A methionine in a loop just past one of the target's helices is the landmark of this site. The target is an AlpA family transcriptional regulator from the Terrabacteria group, possibly just one domain of it, and the binder is a 117-residue nanobody. All structures and outcomes here are computed, not measured.

Target sequence: MTTSALRPALTAVDIGERLSLNRTSVYRLFSRKNHPLPHVRTGDTGVRVQADTFERWLREEEQMSVGATTSRRRA

Starting nanobody: QVQLQESGGGLVEAGGSLRLSCLGSGLTSDFLAMGWFRQAPGKEREFVASILLVRGSTNYADSVKGRFTISRDNAKNTVYLQMSSLKPEDTAVYYCAGNTFDGRRVWGQGTQVTVSS

Backbone model:
Amino acid sequence: MTTSALRPALTAVDIGERLSLNRTSVYRLFSRKNHPLPHVRTGDTGVRVQADTFERWLREEEQMSVGATTSRRRA
Amino acid sequence: QVQLQESGGGLVEAGGSLRLSCLGSGLTSDFLAMGWFRQAPGKEREFVASILLVRGSTNYADSVKGRFTISRDNAKNTVYLQMSSLKPEDTAVYYCAGNTFDGRRVWGQGTQVTVSS
Repeated sequence: MTTSALRPALTAVDIGERLSLNRTSVYRLFSRKNHPLPHVRTGDTGVRVQADTFERWLREEEQMSVGATTSRRRA
Repeated sequence: QVQLQESGGGLVEAGGSLRLSCLGSGLTSDFLAMGWFRQAPGKEREFVASILLVRGSTNYADSVKGRFTISRDNAKNTVYLQMSSLKPEDTAVYYCAGNTFDGRRVWGQGTQVTVSS
């Protein structure tokens, strides 16, 4: 039993429009190893992201305050 | 493999200006954000400025607000750092960084900026 469904939420489409990203790129944000975009899955429509969560996540990405780990993975 | 190449560092007098460039090689569309960090001898690397490439929004460390401007060249996915009103405390190795869509952080090799008084 969850009560989290009562707030404004963004879909993957909404996020793609806000960031000018195609669907594949948006789903990559959800499944990142480092600093994934927090989301809740819905049974038949995929994904929901709270607007406040999205704004905070974007700000952290904009500030480049996260994602500092495995970047030396190359050869 | 995504790489970053910096240029534009050098020696400049206090009060002067310098423009750093960072080119993302390979598939430059793989970056969500790019930015600049710096590290002075004996200090930890610190954030300077960033730009979210998908929207063009920017962020700056308080110590550089009003003096430094980050920008991008949409045609080349190149990011610039225009530094003005430079102070000796801005002396550092400046690193370009990029956060990929996969959540990896990629670093450039660093470019030395030295501000003499």

Numbering runs sequentially along each chain, without an antibody scheme, and mutations always refer to the binder. The methionine is the target's M64, and at the start the binder's A33, F37, S50 and R105 gather around it. Binder L32 in CDR1 lies against target W57 and E61, CDR2 covers target L19, L58 and E62, and CDR3 reaches target L21, S25, R28 and R32.

Q: Is predicted binding better after G103Y, or not?

A: Not. It is far worse. This CDR3 glycine only grazes the target's R32, N34 and G67, and with tyrosine the model cannot place the binder reliably. A large ring may not fit, or the loop may need glycine's flexibility. The starting design stays.

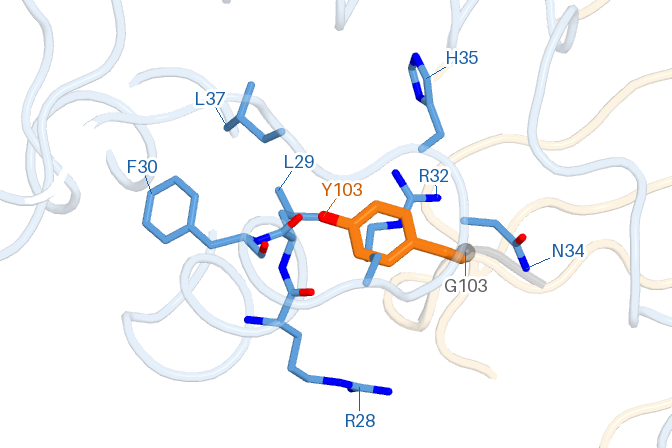
G103Y laid onto the earlier pose near target R32, N34 and H35, with the old side chain gray, the new one orange and target residues blue. Only one of the repeated predictions is pictured each time, with dashes for its possible hydrogen bonds; the text goes by what most predictions agree on, which may be fewer bonds.

Q: How would binding shift if the binder took on N59T?

A: It would probably strengthen. Asparagine and threonine at this CDR2 position both just brush the target's E62 and Q63, and binder S57 loses its hydrogen bond to E62, so the contacts do not explain the gain. This variant becomes the best design so far.

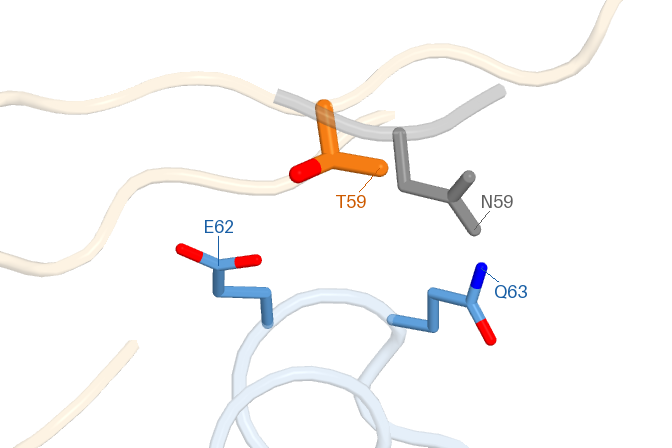
N59T beside target E62 and Q63.

Q: True or false: the G103H variant would outperform the best design so far.

A: False, the two are predicted to roughly tie. Glycine now makes a backbone hydrogen bond with the target's A68. Histidine instead packs against and hydrogen-bonds to target N34 and E61, in a different pose. The new contacts may offset the old one, and glycine is kept.

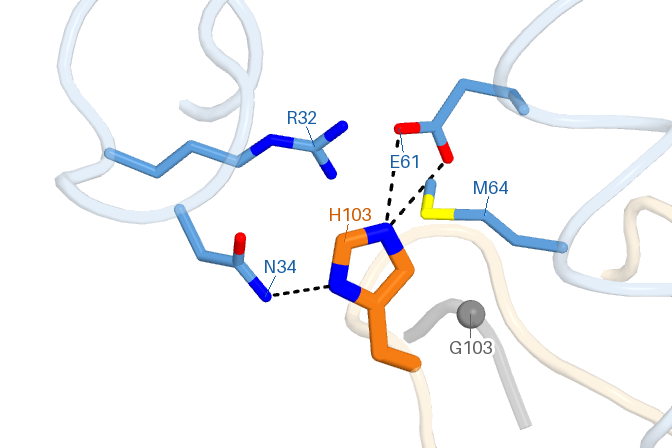
G103H with target R32, N34, E61 and M64.

Q: Does G103R improve binding to the target?

A: No, it makes predicted binding much worse. In an altered pose, arginine trades glycine's bond to target A68 for a salt bridge with E61, hydrogen bonds to N34 and H35, and packing on H35 and M64. It also brings its positive charge close to the target's R32, and that repulsion may outweigh the gains. It is not retained.

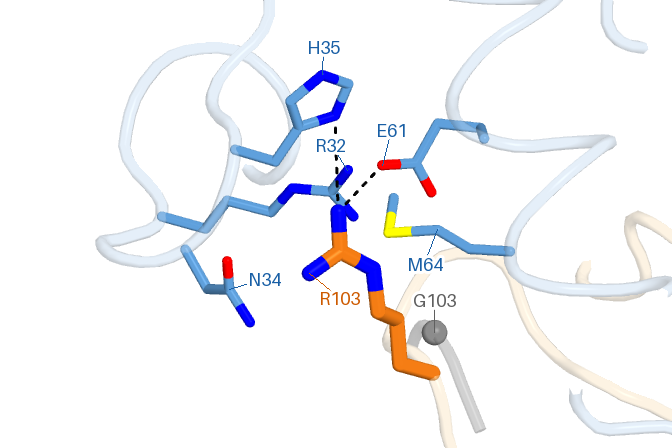
G103R among target R32, N34, H35, E61 and M64.

Q: Rate G103T: helps, hurts, or neutral?

A: It hurts, by prediction. Threonine rests against the target's N34 and H35 and hydrogen-bonds to the N34 backbone, but the bond to A68 goes, and CDR2 contacts are reshuffled. No tested replacement beats glycine, which suggests that a side chain here disturbs the loop and that only histidine compensates. Glycine stays.

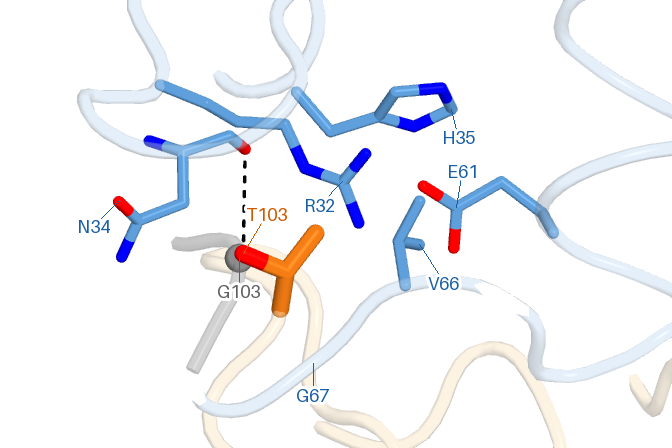
G103T near target R32, N34 and H35.

Q: Predict the consequence of N99Y for target engagement.

A: Probably much weaker engagement. The CDR3 asparagine lies against the target's M64 and hydrogen-bonds to the backbone of V66. Tyrosine leaves no dependable pose, perhaps because it is too large to stand in for a compact amide so close to the target's main chain. The mutation is dropped.

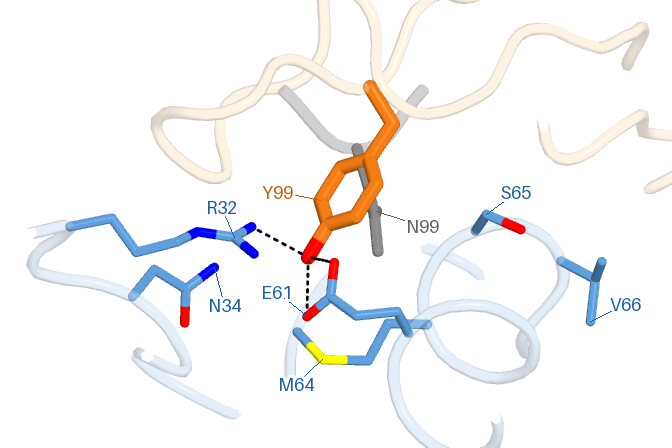
N99Y with target M64, S65 and V66.

Q: Is binding better after D102L, or not?

A: Not. It is predicted to be far worse. This CDR3 aspartate, salt-bridged to the target's R28 at the start, now only skims R28, R32, K33 and N34. Leucine makes similarly little contact, and binder F101 loses its packing on R28. A negative charge probably suits this basic patch even without close contact, so aspartate remains.

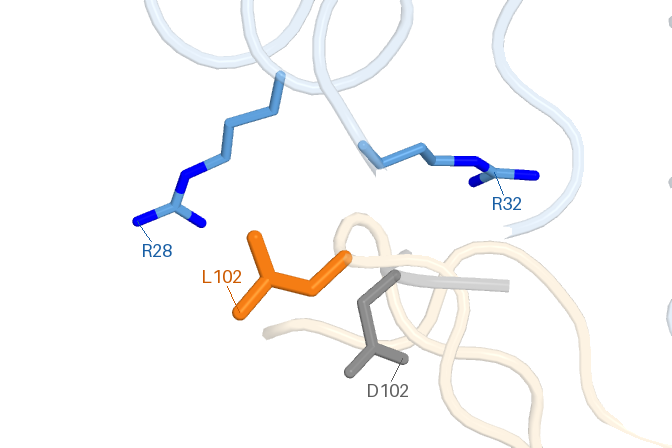
D102L near target R28 and R32.

Q: How would binding shift if the binder took on L32K+S50Y+L52K?

A: It would likely weaken sharply. The leucines rest on the target's E61 and E62, while binder S50 touches M64 and hydrogen-bonds to the E62 backbone. Lysines might seem natural partners for glutamates, yet no credible pose emerges. Lost nonpolar packing or crowding by tyrosine could be responsible, but the mutations cannot be judged separately. None is kept.

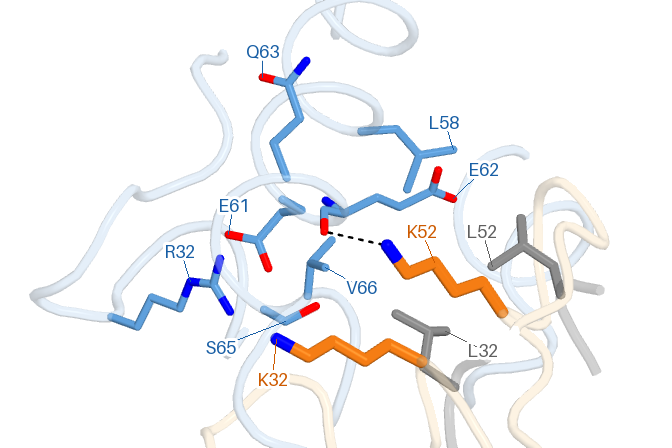
L32K and L52K with target L58, E61 and E62.

Q: True or false: the M34V+R55K+T100D variant would outperform the best design so far.

A: True, it is predicted to do better. Binder position 34 in CDR1 still hardly meets the target's M64. Lysine 55 in CDR2 preserves arginine's packing on target L19 and its hydrogen bond to the R18 backbone. Aspartate 100 in CDR3 keeps the backbone bond to target R32, and its charge may suit that basic neighborhood, although binder D30 loses a salt bridge to R28. No single mutation can take the credit, and all three join N59T in the best design so far.

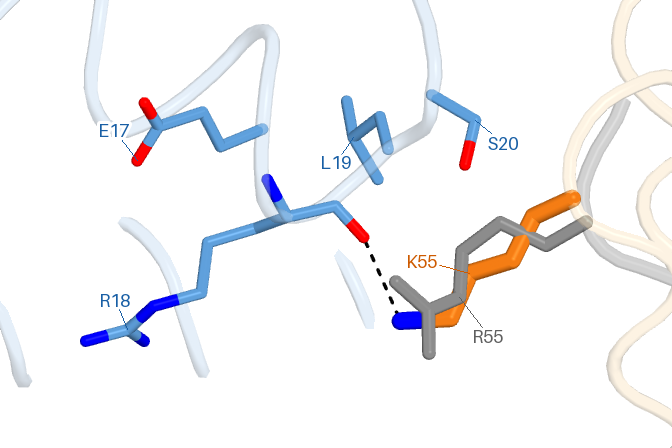
R55K beside target R18, L19 and S20.

Q: Does L32Y improve binding to the target?

A: No, it makes predicted binding worse. Tyrosine covers the target's W57 and E61 as leucine does, while elsewhere binder R105 loses a backbone hydrogen bond with target A68. The local contacts offer no clear cause, and leucine stays.

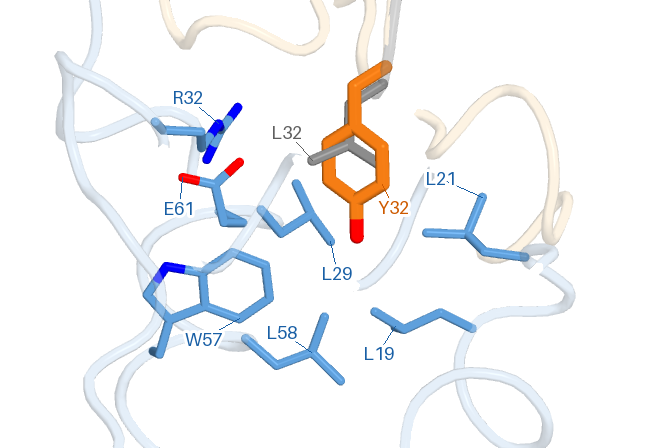
L32Y with target L29, W57 and E61.

Q: Rate G35V: helps, hurts, or neutral?

A: It hurts badly in the prediction. The CDR1 glycine is only faintly in contact with the target's M64. Valine presses on target S65 and the pose shifts: binder A33 and F37 lose M64, and S50 loses its bond to the E62 backbone. Glycine seems to leave the space that lets the methionine settle in, and it is retained.

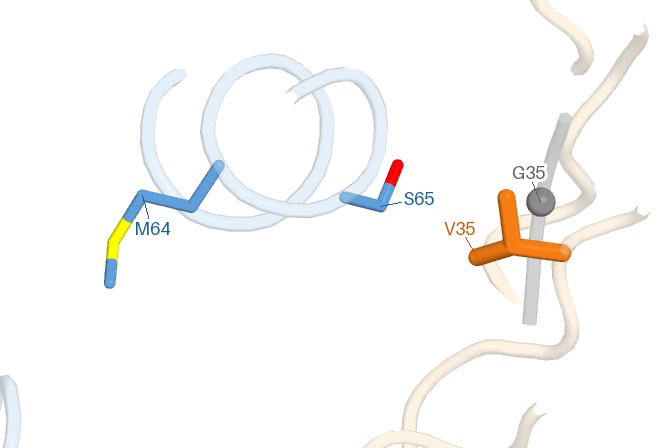
G35V beside target M64 and S65.

Q: Predict the consequence of L32F for target engagement.

A: Probably no real change. Phenylalanine keeps leucine's contacts with the target's W57 and E61 and also reaches L29, while binder V54 loses touch with target S20. Since this ring is tolerated, tyrosine's poorer showing may stem from its hydroxyl sitting in largely nonpolar surroundings. With nothing gained, leucine is kept.

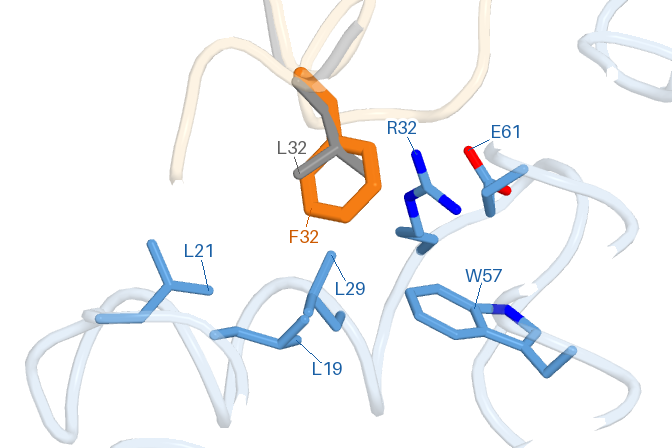
L32F among target L29, W57 and E61.

Q: Is predicted binding better after F101I, or not?

A: Not. It is worse. The CDR3 phenylalanine spans the target's L21, S25, R28 and L29. Isoleucine keeps the backbone bond to R32 but packs against just L21 and R28. The pose shifts too, with binder A33 and F37 leaving target M64. The broad ring probably anchors the binder better than a branched side chain, so it stays.

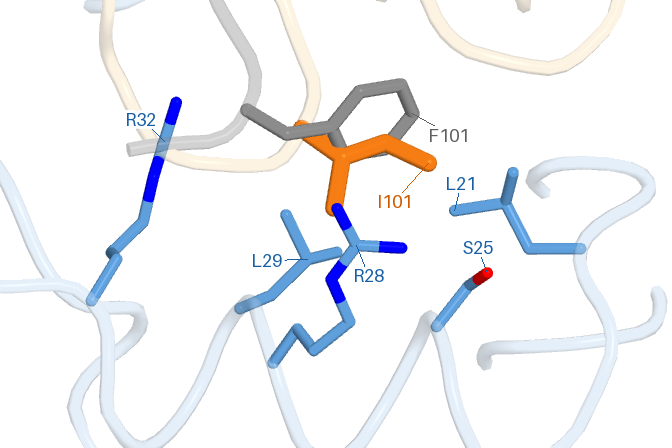
F101I with target L21, S25, R28, L29 and R32.

Q: How would binding shift if the binder took on L52H?

A: It would likely weaken a great deal. This CDR2 leucine lies against the target's E62, and with histidine the model finds no convincing arrangement. A rigid, polar ring may fit poorly against the helix, even beside an acidic residue. Leucine is retained.

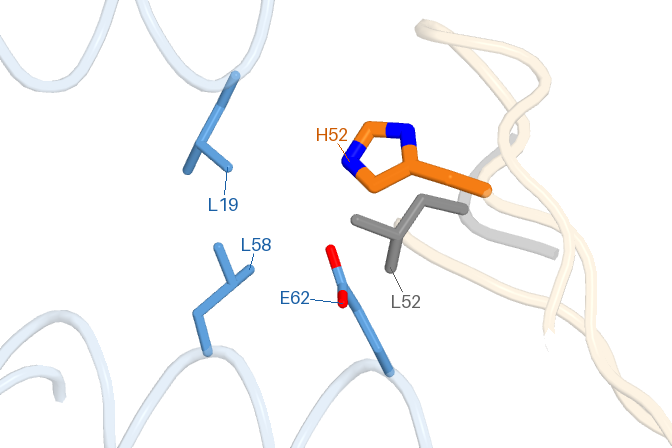
L52H near target L19, L58 and E62.

Q: True or false: the G35W+L52Y+N99G variant would outperform the best design so far.

A: False, it is expected to fall far short, and its pose is unresolved. Tryptophan adds bulk beside the target's M64, tyrosine replaces the leucine on E62, and glycine removes the amide that bonds to the V66 backbone. Each position has already proved sensitive to a single mutation, so any could be responsible. All three are discarded.

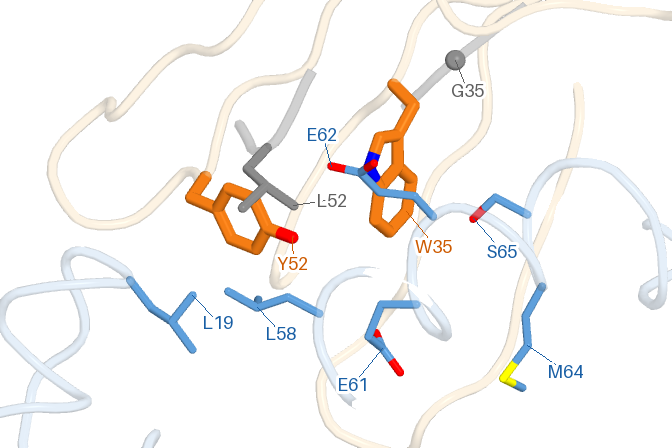
L52Y and G35W with target L58, E62, M64 and S65.

Q: Does V54H improve binding to the target?

A: Yes, in the prediction. Both residues at this CDR2 position sit against the target's S20 and L21. Histidine may cover this partly polar loop more fully, though the unchanged partners leave the reason uncertain. V54H is added to the best design so far.

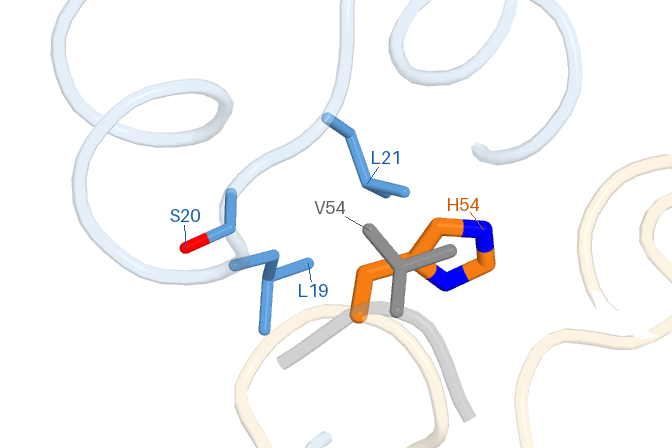
V54H beside target L19, S20 and L21.

Q: Rate H54V+K55R+T59N: helps, hurts, or neutral?

A: It is predicted to hurt greatly. These mutations restore the starting CDR2. Valine contacts the target's L19 and L21 instead of S20 and L21, arginine leaves L19 for a salt bridge with target E55, and position 59 still lies on E62. Farther off, binder N99 loses target M64 and F101 loses S25. The drop agrees with the earlier gains from V54H and N59T, but does not isolate position 55. The reversions are not kept.

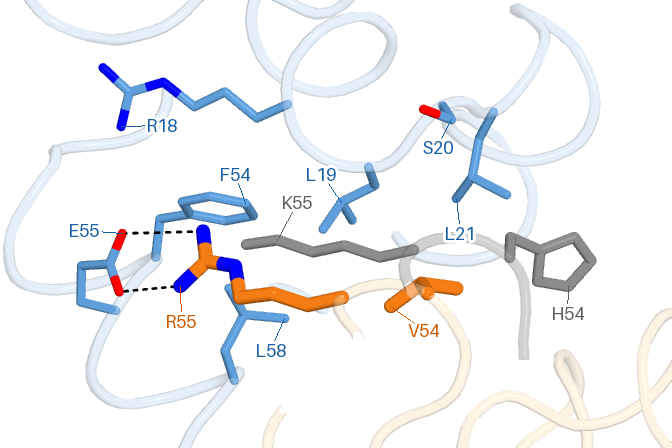
H54V and K55R with target L19, S20, L21 and E55.

Q: Predict the consequence of G98K for target engagement.

A: Probably weaker engagement. Glycine and lysine at the base of CDR3 both make only glancing contact with the target's M64, and binder D102 even gains a backbone hydrogen bond to target N34. The contacts do not account for the loss. Glycine stays.

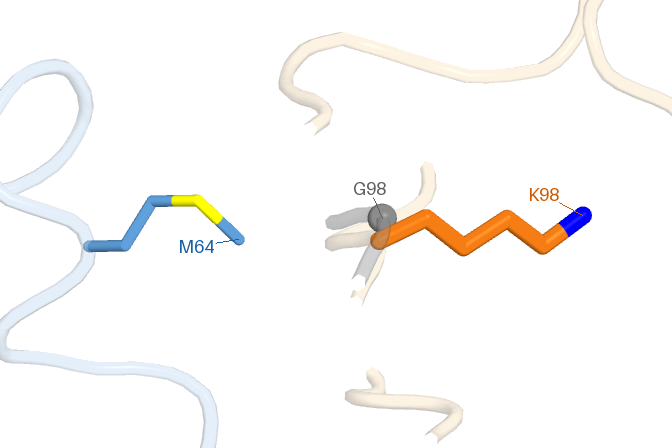
G98K near target M64.

The best design overall carries M34V+V54H+R55K+N59T+T100D. It is predicted to bind far better than the starting nanobody, with a confidently modelled interface.

Final nanobody: QVQLQESGGGLVEAGGSLRLSCLGSGLTSDFLAVGWFRQAPGKEREFVASILLHKGSTTYADSVKGRFTISRDNAKNTVYLQMSSLKPEDTAVYYCAGNDFDGRRVWGQGTQVTVSS

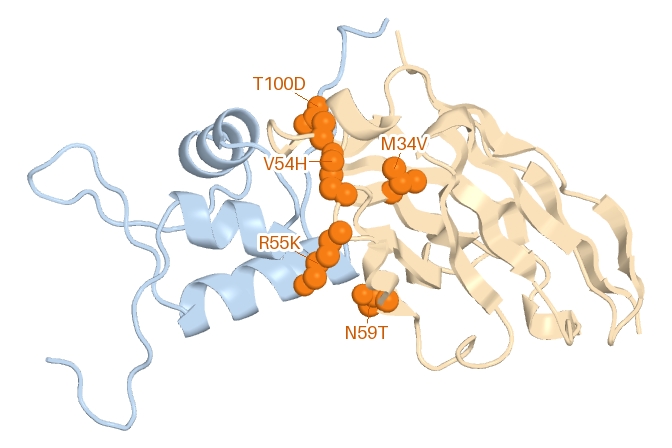
The whole final complex, with the target pale blue, the binder pale orange and the side chains that differ from the start as orange spheres.

The predictions favor a binder that leaves room for the target's M64 and surrounds it with A33, F37, S50, N99 and R105. Glycine suits binder position 35, and the polar side chains of N99 and R105 hold the backbone of the target's M64 loop. Glycine is also favored at binder positions 98 and 103, although histidine is tolerated at 103.

Against the target's helices, the predictions favor nonpolar packing: phenylalanine at binder position 101, leucine or phenylalanine at 32, and leucine at 52. Near the target's R28 and R32 they favor aspartate at binder position 102. Histidine at 54 and threonine at 59 each bring a predicted gain, while V34, K55 and D100 are supported only as a group.

The changes to avoid, on these predictions, are added bulk at binder positions 35 and 99, tyrosine at 32, histidine at 52, a smaller side chain at 101, and a positive charge beside the target's R32. A new hydrogen bond or salt bridge is no assurance of better predicted binding, especially when the pose changes along with it.